# Fitting a helical minibinder to the strands of LeuA

An exposed protein sheet poses a mixed chemical problem: greasy side chains that favor burial lie beside charges and amides that need either water or a polar partner. This site on the target, a protein containing the allosteric (dimerisation) domain of 2-isopropylmalate synthase LeuA, sets leucine and isoleucine among glutamates, glutamines and arginines.

Target sequence: MNSQSGKGGVSYLLKTENQFDLPRRMQIEFTRSIQKITDATGKEITAQQIFNEFSGEYLDLDYPFMLHGYESAQNAEGRDRTLLTARMTNSGEQMIVQGEGSGSLDAFVQGLRTALPYDLRVLDYHEHSKGTGVDATAVAYVEMAIDGKELWGCGLHTDITRASMRAIISAINRANKD

Starting minibinder, 74 residues long: GITYEELLELLIDFVRALKRGDREQQARLAAALERAKAQAEGSDDPRIRRLVAQVETALRFYRDSAAYRWRRRQ

Here is the predicted structure of the unmutated complex.
Amino acid sequence: MNSQSGKGGVSYLLKTENQFDLPRRMQIEFTRSIQKITDATGKEITAQQIFNEFSGEYLDLDYPFMLHGYESAQNAEGRDRTLLTARMTNSGEQMIVQGEGSGSLDAFVQGLRTALPYDLRVLDYHEHSKGTGVDATAVAYVEMAIDGKELWGCGLHTDITRASMRAIISAINRANKD
Amino acid sequence: GITYEELLELLIDFVRALKRGDREQQARLAAALERAKAQAEGSDDPRIRRLVAQVETALRFYRDSAAYRWRRRQ
């Protein structure tokens, strides 16, 4: 472990040990969380503790919003429109989020803008694979502006669309965290 | 009256028919959804009212797609 628990050391361990290759601005965001821990304890942080913090901050957030599934349909006849219908819960209550857009992610964001009381914008998007072969997992990172607050989310799934939707939900749940 | 679960099931079946490109099933389910929407319009249940709005969005997507294909063939 890098004795300097700065952005480079934390991001290096998360990438090499857990295969999360964070975008640069997300590295800055996550490093602040790690710095709070090391400042509070006065101790160096292990690679396992870094992953545990990453998982709790970005991956394990299923409240208030949880994604259960989605369907998308495309109008390929010269307009390239996508209708996306997501089955979600909000604090345990079923909700349908449905929107139209130029692709699945755009459609999902448009649906969220209609269904939720937030001012939502996507600022950046990154993705890569984790693992090998046909069982590789897609990892998506989404930077969101949510009522003017800028923050990241992360999602995993074998389906890149679902991973991206989970990343958006991750960011929204993080914005609601208190 | 129609239940939330019945209306939701119809909506999901319709979106799946849109995804598959199954035009005969799309037409059948669109008609069923128009009837289900009419049955649901008097509901006091906010969940059903919200779902009716979602049904209308899907029906508009369907109608716009059909109108576009028709105009392109003229």

All structures and binding outcomes here were computed, not measured. A script chose the substitutions, and each mutant was built from and compared with the incumbent, the best design up to that point. Of the residues discussed, those numbered 71 and above belong to the target, and the rest to the binder.

## Helix 3 and the loop around target Asn75

Carrying alanine in place of Phe61 and isoleucine in place of Tyr68, the binder formed a far weaker predicted interaction than the starting design. On helix 3, Phe61 had rested against target Ala73, Asn75, Arg81, Leu83 and Glu100, and Tyr68 against Glu77. The mutant could not be placed reliably, and the cost of losing either ring could not be separated out.

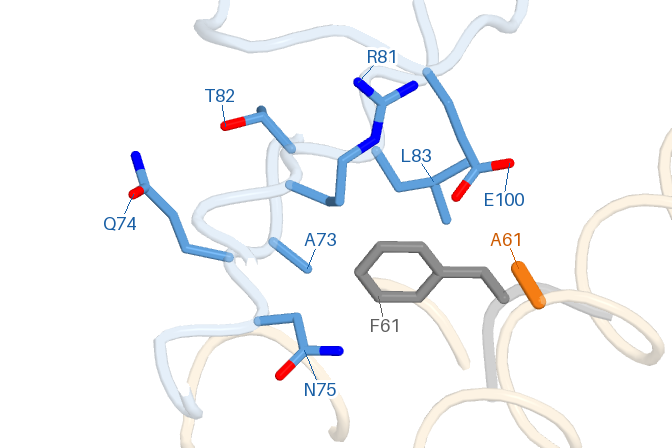
Alanine in place of Phe61, overlaid on the earlier pose near target Ala73, Asn75 and Leu83, with the old side chain gray, the new one orange and target residues blue. Here and below, any dashes link polar atoms that lie close in one sampled model; a bond that most other predictions lack is treated as absent in the text.

Compared with the incumbent, the mutant with isoleucine in place of Phe61 and tyrosine in place of Arg69 showed a large loss of predicted affinity. No dependable pose emerged. Isoleucine is greasy but lacks a flat face, while tyrosine removed a positive charge that had lain against target Glu77, so either could have contributed.

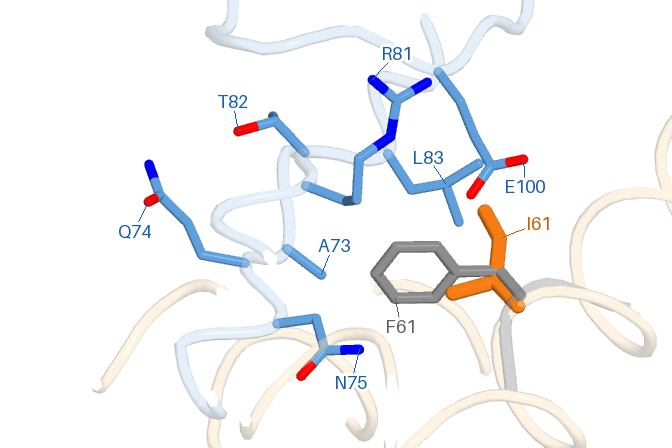
Isoleucine in place of Phe61, overlaid on the earlier pose beside target Ala73, Leu83 and Glu100.

## Helix 1 beside target Glu71 and Arg87

Owing to threonine in place of Ile12 and aspartate in place of Arg16, the modelled complex weakened sharply. Ile12 had leaned on target Arg87, and Arg16 had formed a salt bridge with Glu71. Aspartate would face that glutamate with a like charge, a plausible penalty, although the mutant's position was too uncertain to show it.

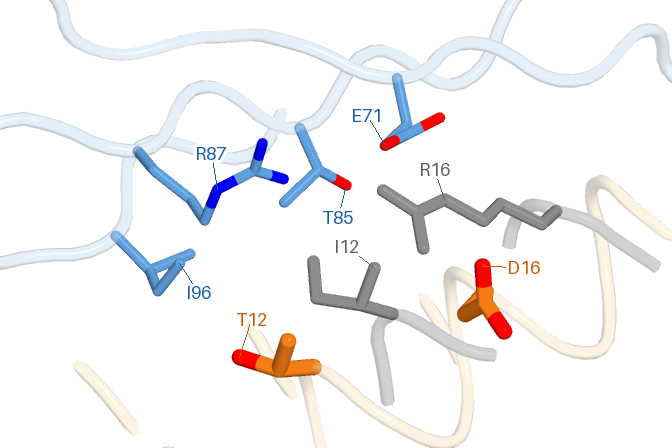
Aspartate in place of Arg16 and threonine in place of Ile12, with target Glu71, Thr85, Arg87 and Ile96.

With glutamine in place of Ile12 alone, the predicted interaction was far weaker than the incumbent's. Gln12 only grazed target Arg87 and Ile96. On helix 3, Gln54 lost a hydrogen bond to target Gln98, and Thr57 lost its contact there. A compact hydrophobe at position 12 may therefore help seat both helices.

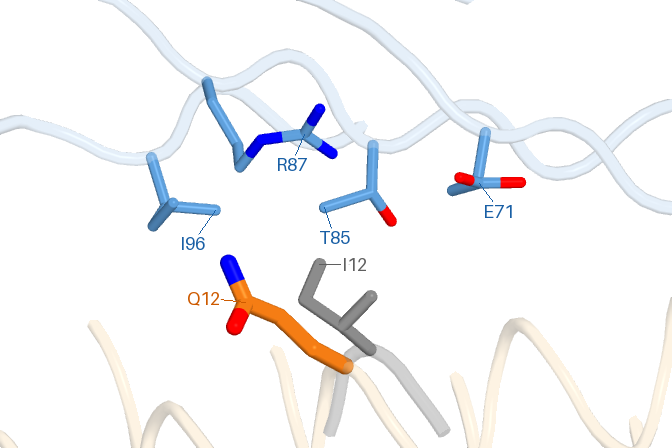
Glutamine in place of Ile12, near target Arg87 and Ile96.

Relative to the incumbent, the binder with threonine in place of Val15 suffered a steep drop in computed affinity. Valine had nestled against target Glu71 and Thr85, whereas the mutant had no convincing placement. Threonine has nearly the same shape, which suggests that its hydroxyl was costly to bury where a methyl group had been.

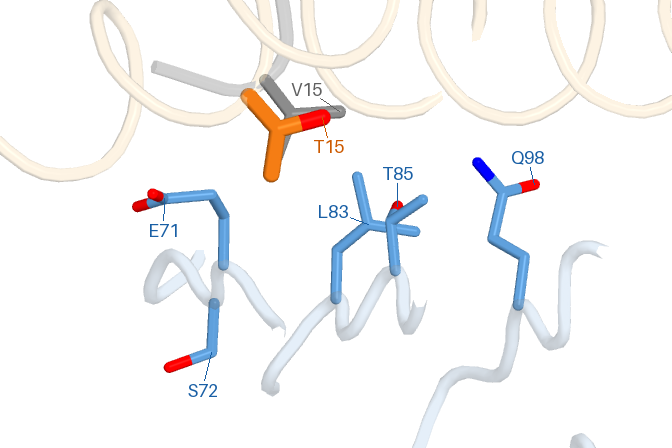
Threonine in place of Val15, with target Glu71, Leu83 and Thr85.

## The sheet around target Leu83

With glutamate in place of Gln54 and methionine in place of Phe61, the complex was predicted to weaken greatly. Gln54 had touched target Ile96 and hydrogen-bonded to Gln98. Glutamate lacks the amide's donor group, and methionine exchanges a rigid ring for a flexible chain, but there was no trustworthy structure to show which mattered.

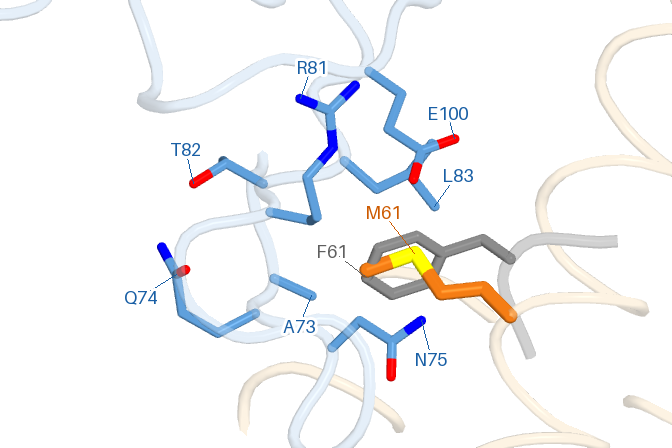
Methionine in place of Phe61, among target Ala73, Asn75, Leu83 and Glu100.

Carrying only valine in place of Phe61, the binder was expected to hold the target far more weakly than the incumbent did. This substitution isolated position 61, and it sufficed to leave the pose unresolved. Valine was probably too short to cover the patch formed by target Ala73, Leu83 and their neighbors.

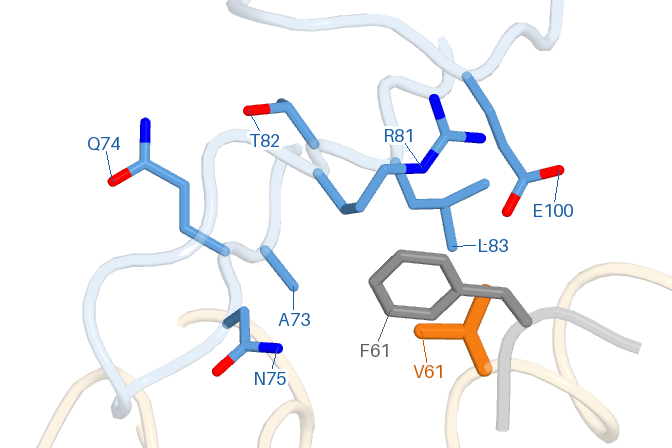
Valine in place of Phe61, with target Ala73, Arg81 and Leu83.

Against the incumbent, the mutant with phenylalanine in place of Val15 lost predicted affinity. The ring kept valine's partners and also reached target Ser72, Leu83 and Leu84, while binder Ile12 and Leu18 gained contacts too. Yet Gln54 and Thr57 both lost interactions with target Gln98. Extra bulk on helix 1 seemed to come at the expense of helix 3.

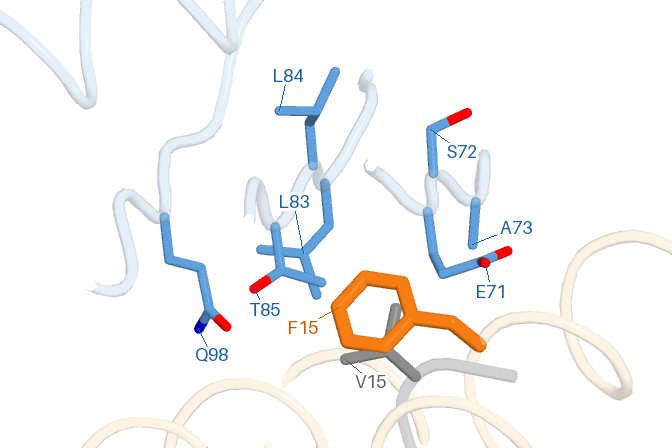
Phenylalanine in place of Val15, beside target Glu71, Ser72, Leu83 and Thr85.

## The strand from target Gln94 to Gln98

Owing to leucine in place of Tyr4, the computed complex weakened. Near the start of helix 1, tyrosine had merely brushed target Gln94 and Ile96, and leucine made no lasting contact. Binder Arg60 gained a salt bridge to target Glu100, but the Gln54 hydrogen bond and Thr57 contact with Gln98 disappeared. Even a light touch may have helped orient the binder.

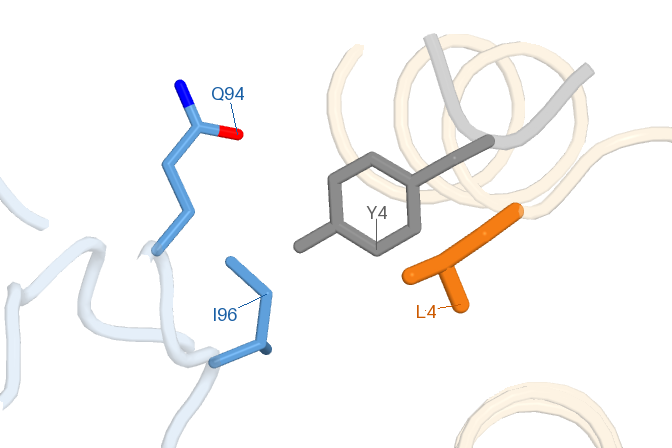
Leucine in place of Tyr4, near target Gln94 and Ile96.

Bearing asparagine in place of Leu11 and serine in place of Ala58, the binder made a much weaker predicted interaction than the incumbent. Both original residues had only skimmed target Gln98, and both replacements hydrogen-bonded to it. Gln98 meanwhile lost a hydrogen bond with Gln54 and its contact with Thr57, so the new bonds may have displaced a better arrangement.

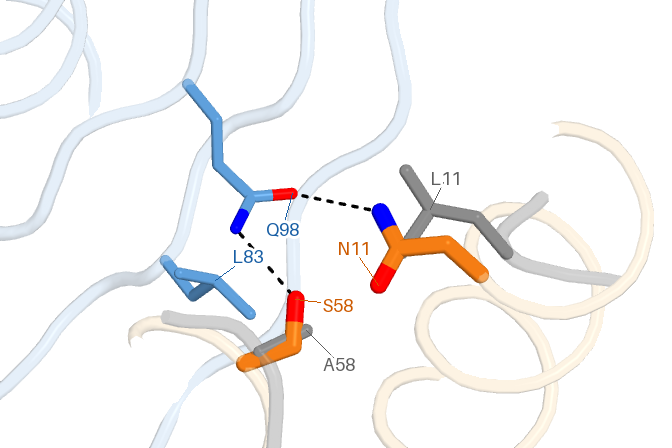
Serine in place of Ala58 and asparagine in place of Leu11, with target Leu83 and Gln98.

In comparison to the incumbent, arginine in place of Gln54 brought a large loss of modelled affinity. No reliable pose was found. The longer, charged side chain perhaps could not fit where glutamine had met target Ile96 and Gln98.

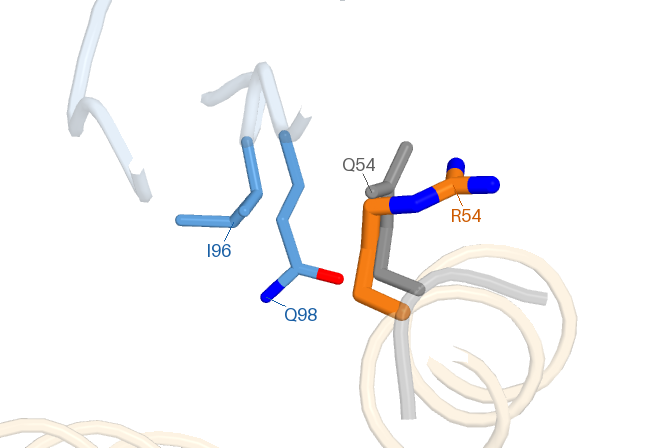
Arginine in place of Gln54, next to target Ile96 and Gln98.

## The rim near target Ala73 and Glu77

With tyrosine in place of Leu18 and histidine in place of Arg69, the predicted complex became far weaker. Leu18 had been just within reach of target Ala73 and Leu83, and Arg69 had met Glu77. Crowding or lost charge could have been responsible, but the mutant's uncertain placement left the cause open.

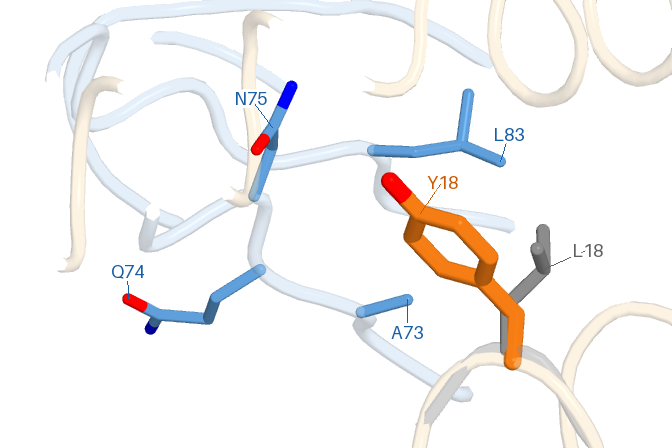
Tyrosine in place of Leu18, overlaid on the earlier pose near target Ala73, Asn75 and Leu83.

Carrying serine in place of Ile12 and phenylalanine in place of Tyr68, the binder had a far weaker computed interaction than the incumbent, which was still the starting design. Phe68 preserved the contact with target Glu77. Ser12 scarcely reached Glu71 and Arg87, and Gln54 and Thr57 again lost interactions with Gln98. The resemblance to the Gln12 mutant pointed toward position 12 without proving it responsible.

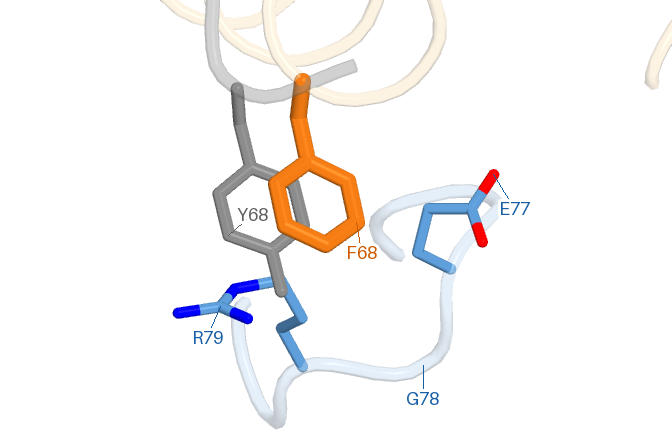
Phenylalanine in place of Tyr68, beside target Glu77, Gly78 and Arg79.

## Across target Arg87, Ile96 and Glu100

Compared with the incumbent, the binder with glutamate in place of Leu8 showed a gain in predicted affinity. On helix 1, Glu8 retained leucine's contact with target Ile96 and added Arg87. Binder Tyr4 settled against Gln94 and Leu51 against Ile96, while Arg16 no longer sat close to the like-charged Arg87. A better charge balance may have helped, though no new salt bridge appeared. This mutant became the incumbent.

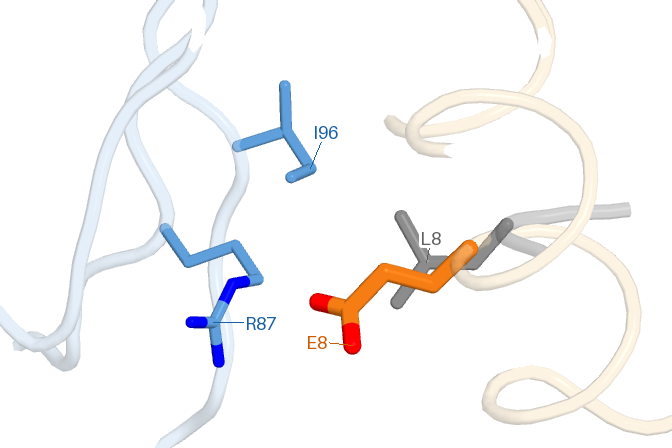
Glutamate in place of Leu8, with target Arg87 and Ile96.

Owing to glutamine in place of Thr57, the modelled complex strengthened. In the incumbent, threonine had hardly reached target Gln98. The longer glutamine hydrogen-bonded to Gln98 and Glu100 and lay against Leu83, and binder Tyr68 picked up Gly78. These gains apparently outweighed the loss of a Gln54 hydrogen bond to Gln98 and of the contacts of Tyr4 with Gln94 and Glu8 with Arg87. Gln57 was carried forward.

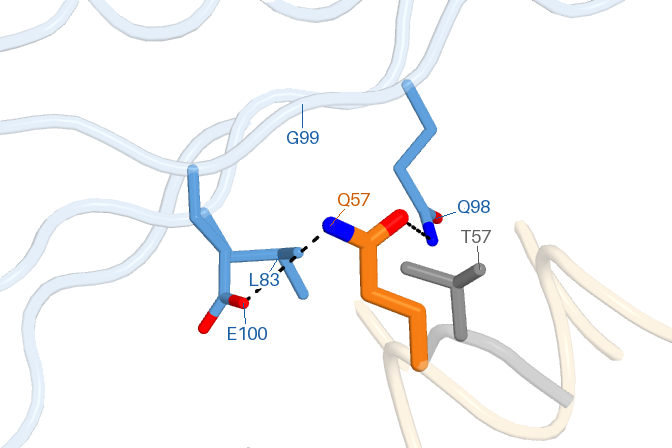
Glutamine in place of Thr57, among target Leu83, Gln98 and Glu100.

With leucine in place of Gln54, the predicted interaction roughly matched the incumbent's. Leucine gave up a hydrogen bond to the backbone of target Ile96, but stayed against Ile96 and Gln98 and kept its own backbone bond to Gln98. With Gln57 present, fit seemed to matter more here than the amide. The incumbent kept Gln54.

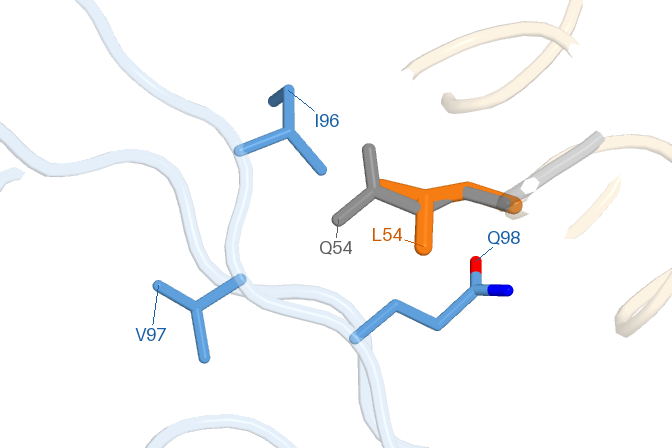
Leucine in place of Gln54, alongside target Ile96, Val97 and Gln98.

## Along target Glu71 to Asn75

Relative to the incumbent, the mutant with alanine in place of Glu8 and arginine in place of Lys19 gained computed affinity. Ala8 still touched target Ile96. Farther along helix 1, Arg19 preserved lysine's salt bridge to Glu71 and also reached Ser72, while Ile12 left Arg87 and Tyr68 left Gly78. Neither substitution could be credited alone, but an acid at position 8 was evidently dispensable here. Both were kept.

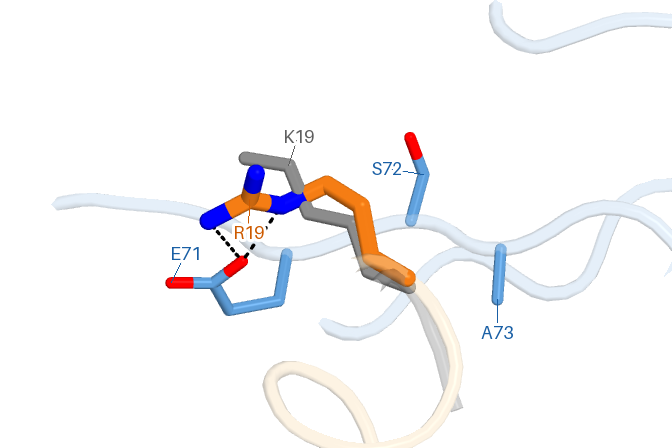
Arginine in place of Lys19, with target Glu71, Ser72 and Ala73.

With tyrosine in place of Phe61, the complex was predicted to stay about as strong as before. The ring remained against target Asn75, Leu83 and Glu100, and tyrosine added hydrogen bonds to the backbone of Ala73, Asn75 and Arg81. Those bonds may only have repaid the cost of stripping water from the hydroxyl. Phe61 stayed.

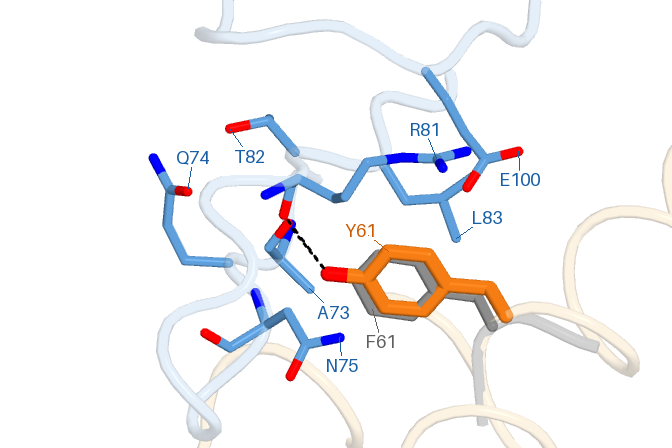
Tyrosine in place of Phe61, among target Ala73, Asn75, Arg81 and Leu83.

## The whole interface

The best design carried alanine in place of Leu8, arginine in place of Lys19 and glutamine in place of Thr57, and its predicted binding was far better than that of the start.

Final sequence: GITYEELAELLIDFVRALRRGDREQQARLAAALERAKAQAEGSDDPRIRRLVAQVEQALRFYRDSAAYRWRRRQ

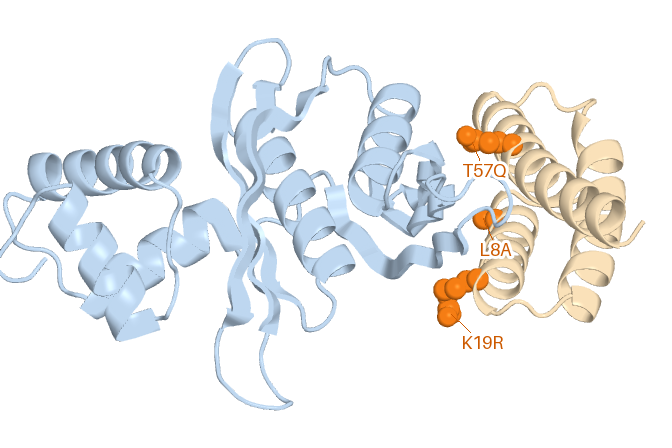
The final complex, with the target pale blue, the binder pale orange and side chains that differ from the start as orange spheres.

On helix 3, the predictions favored an aromatic ring at binder position 61 over target Leu83, with phenylalanine and tyrosine about equal. They preferred glutamine at 57, long enough to hydrogen-bond to target Gln98 and Glu100, and a neutral, medium-sized residue at 54 against Ile96.

On helix 1, they favored compact hydrophobes at 12 and 15, tyrosine over leucine at 4, and positive side chains at 16 and 19 facing target Glu71, although neither of those charges was tested alone. Position 8 accommodated glutamate or, alongside Arg19, alanine.

The predictions argued against polar residues at 12 and 15, a bulky ring at 15, a small aliphatic residue at 61, arginine at 54, and polar groups at 11 and 58 together. Added contacts were no guarantee of a predicted gain, particularly when both positions 54 and 57 lost interactions with target Gln98.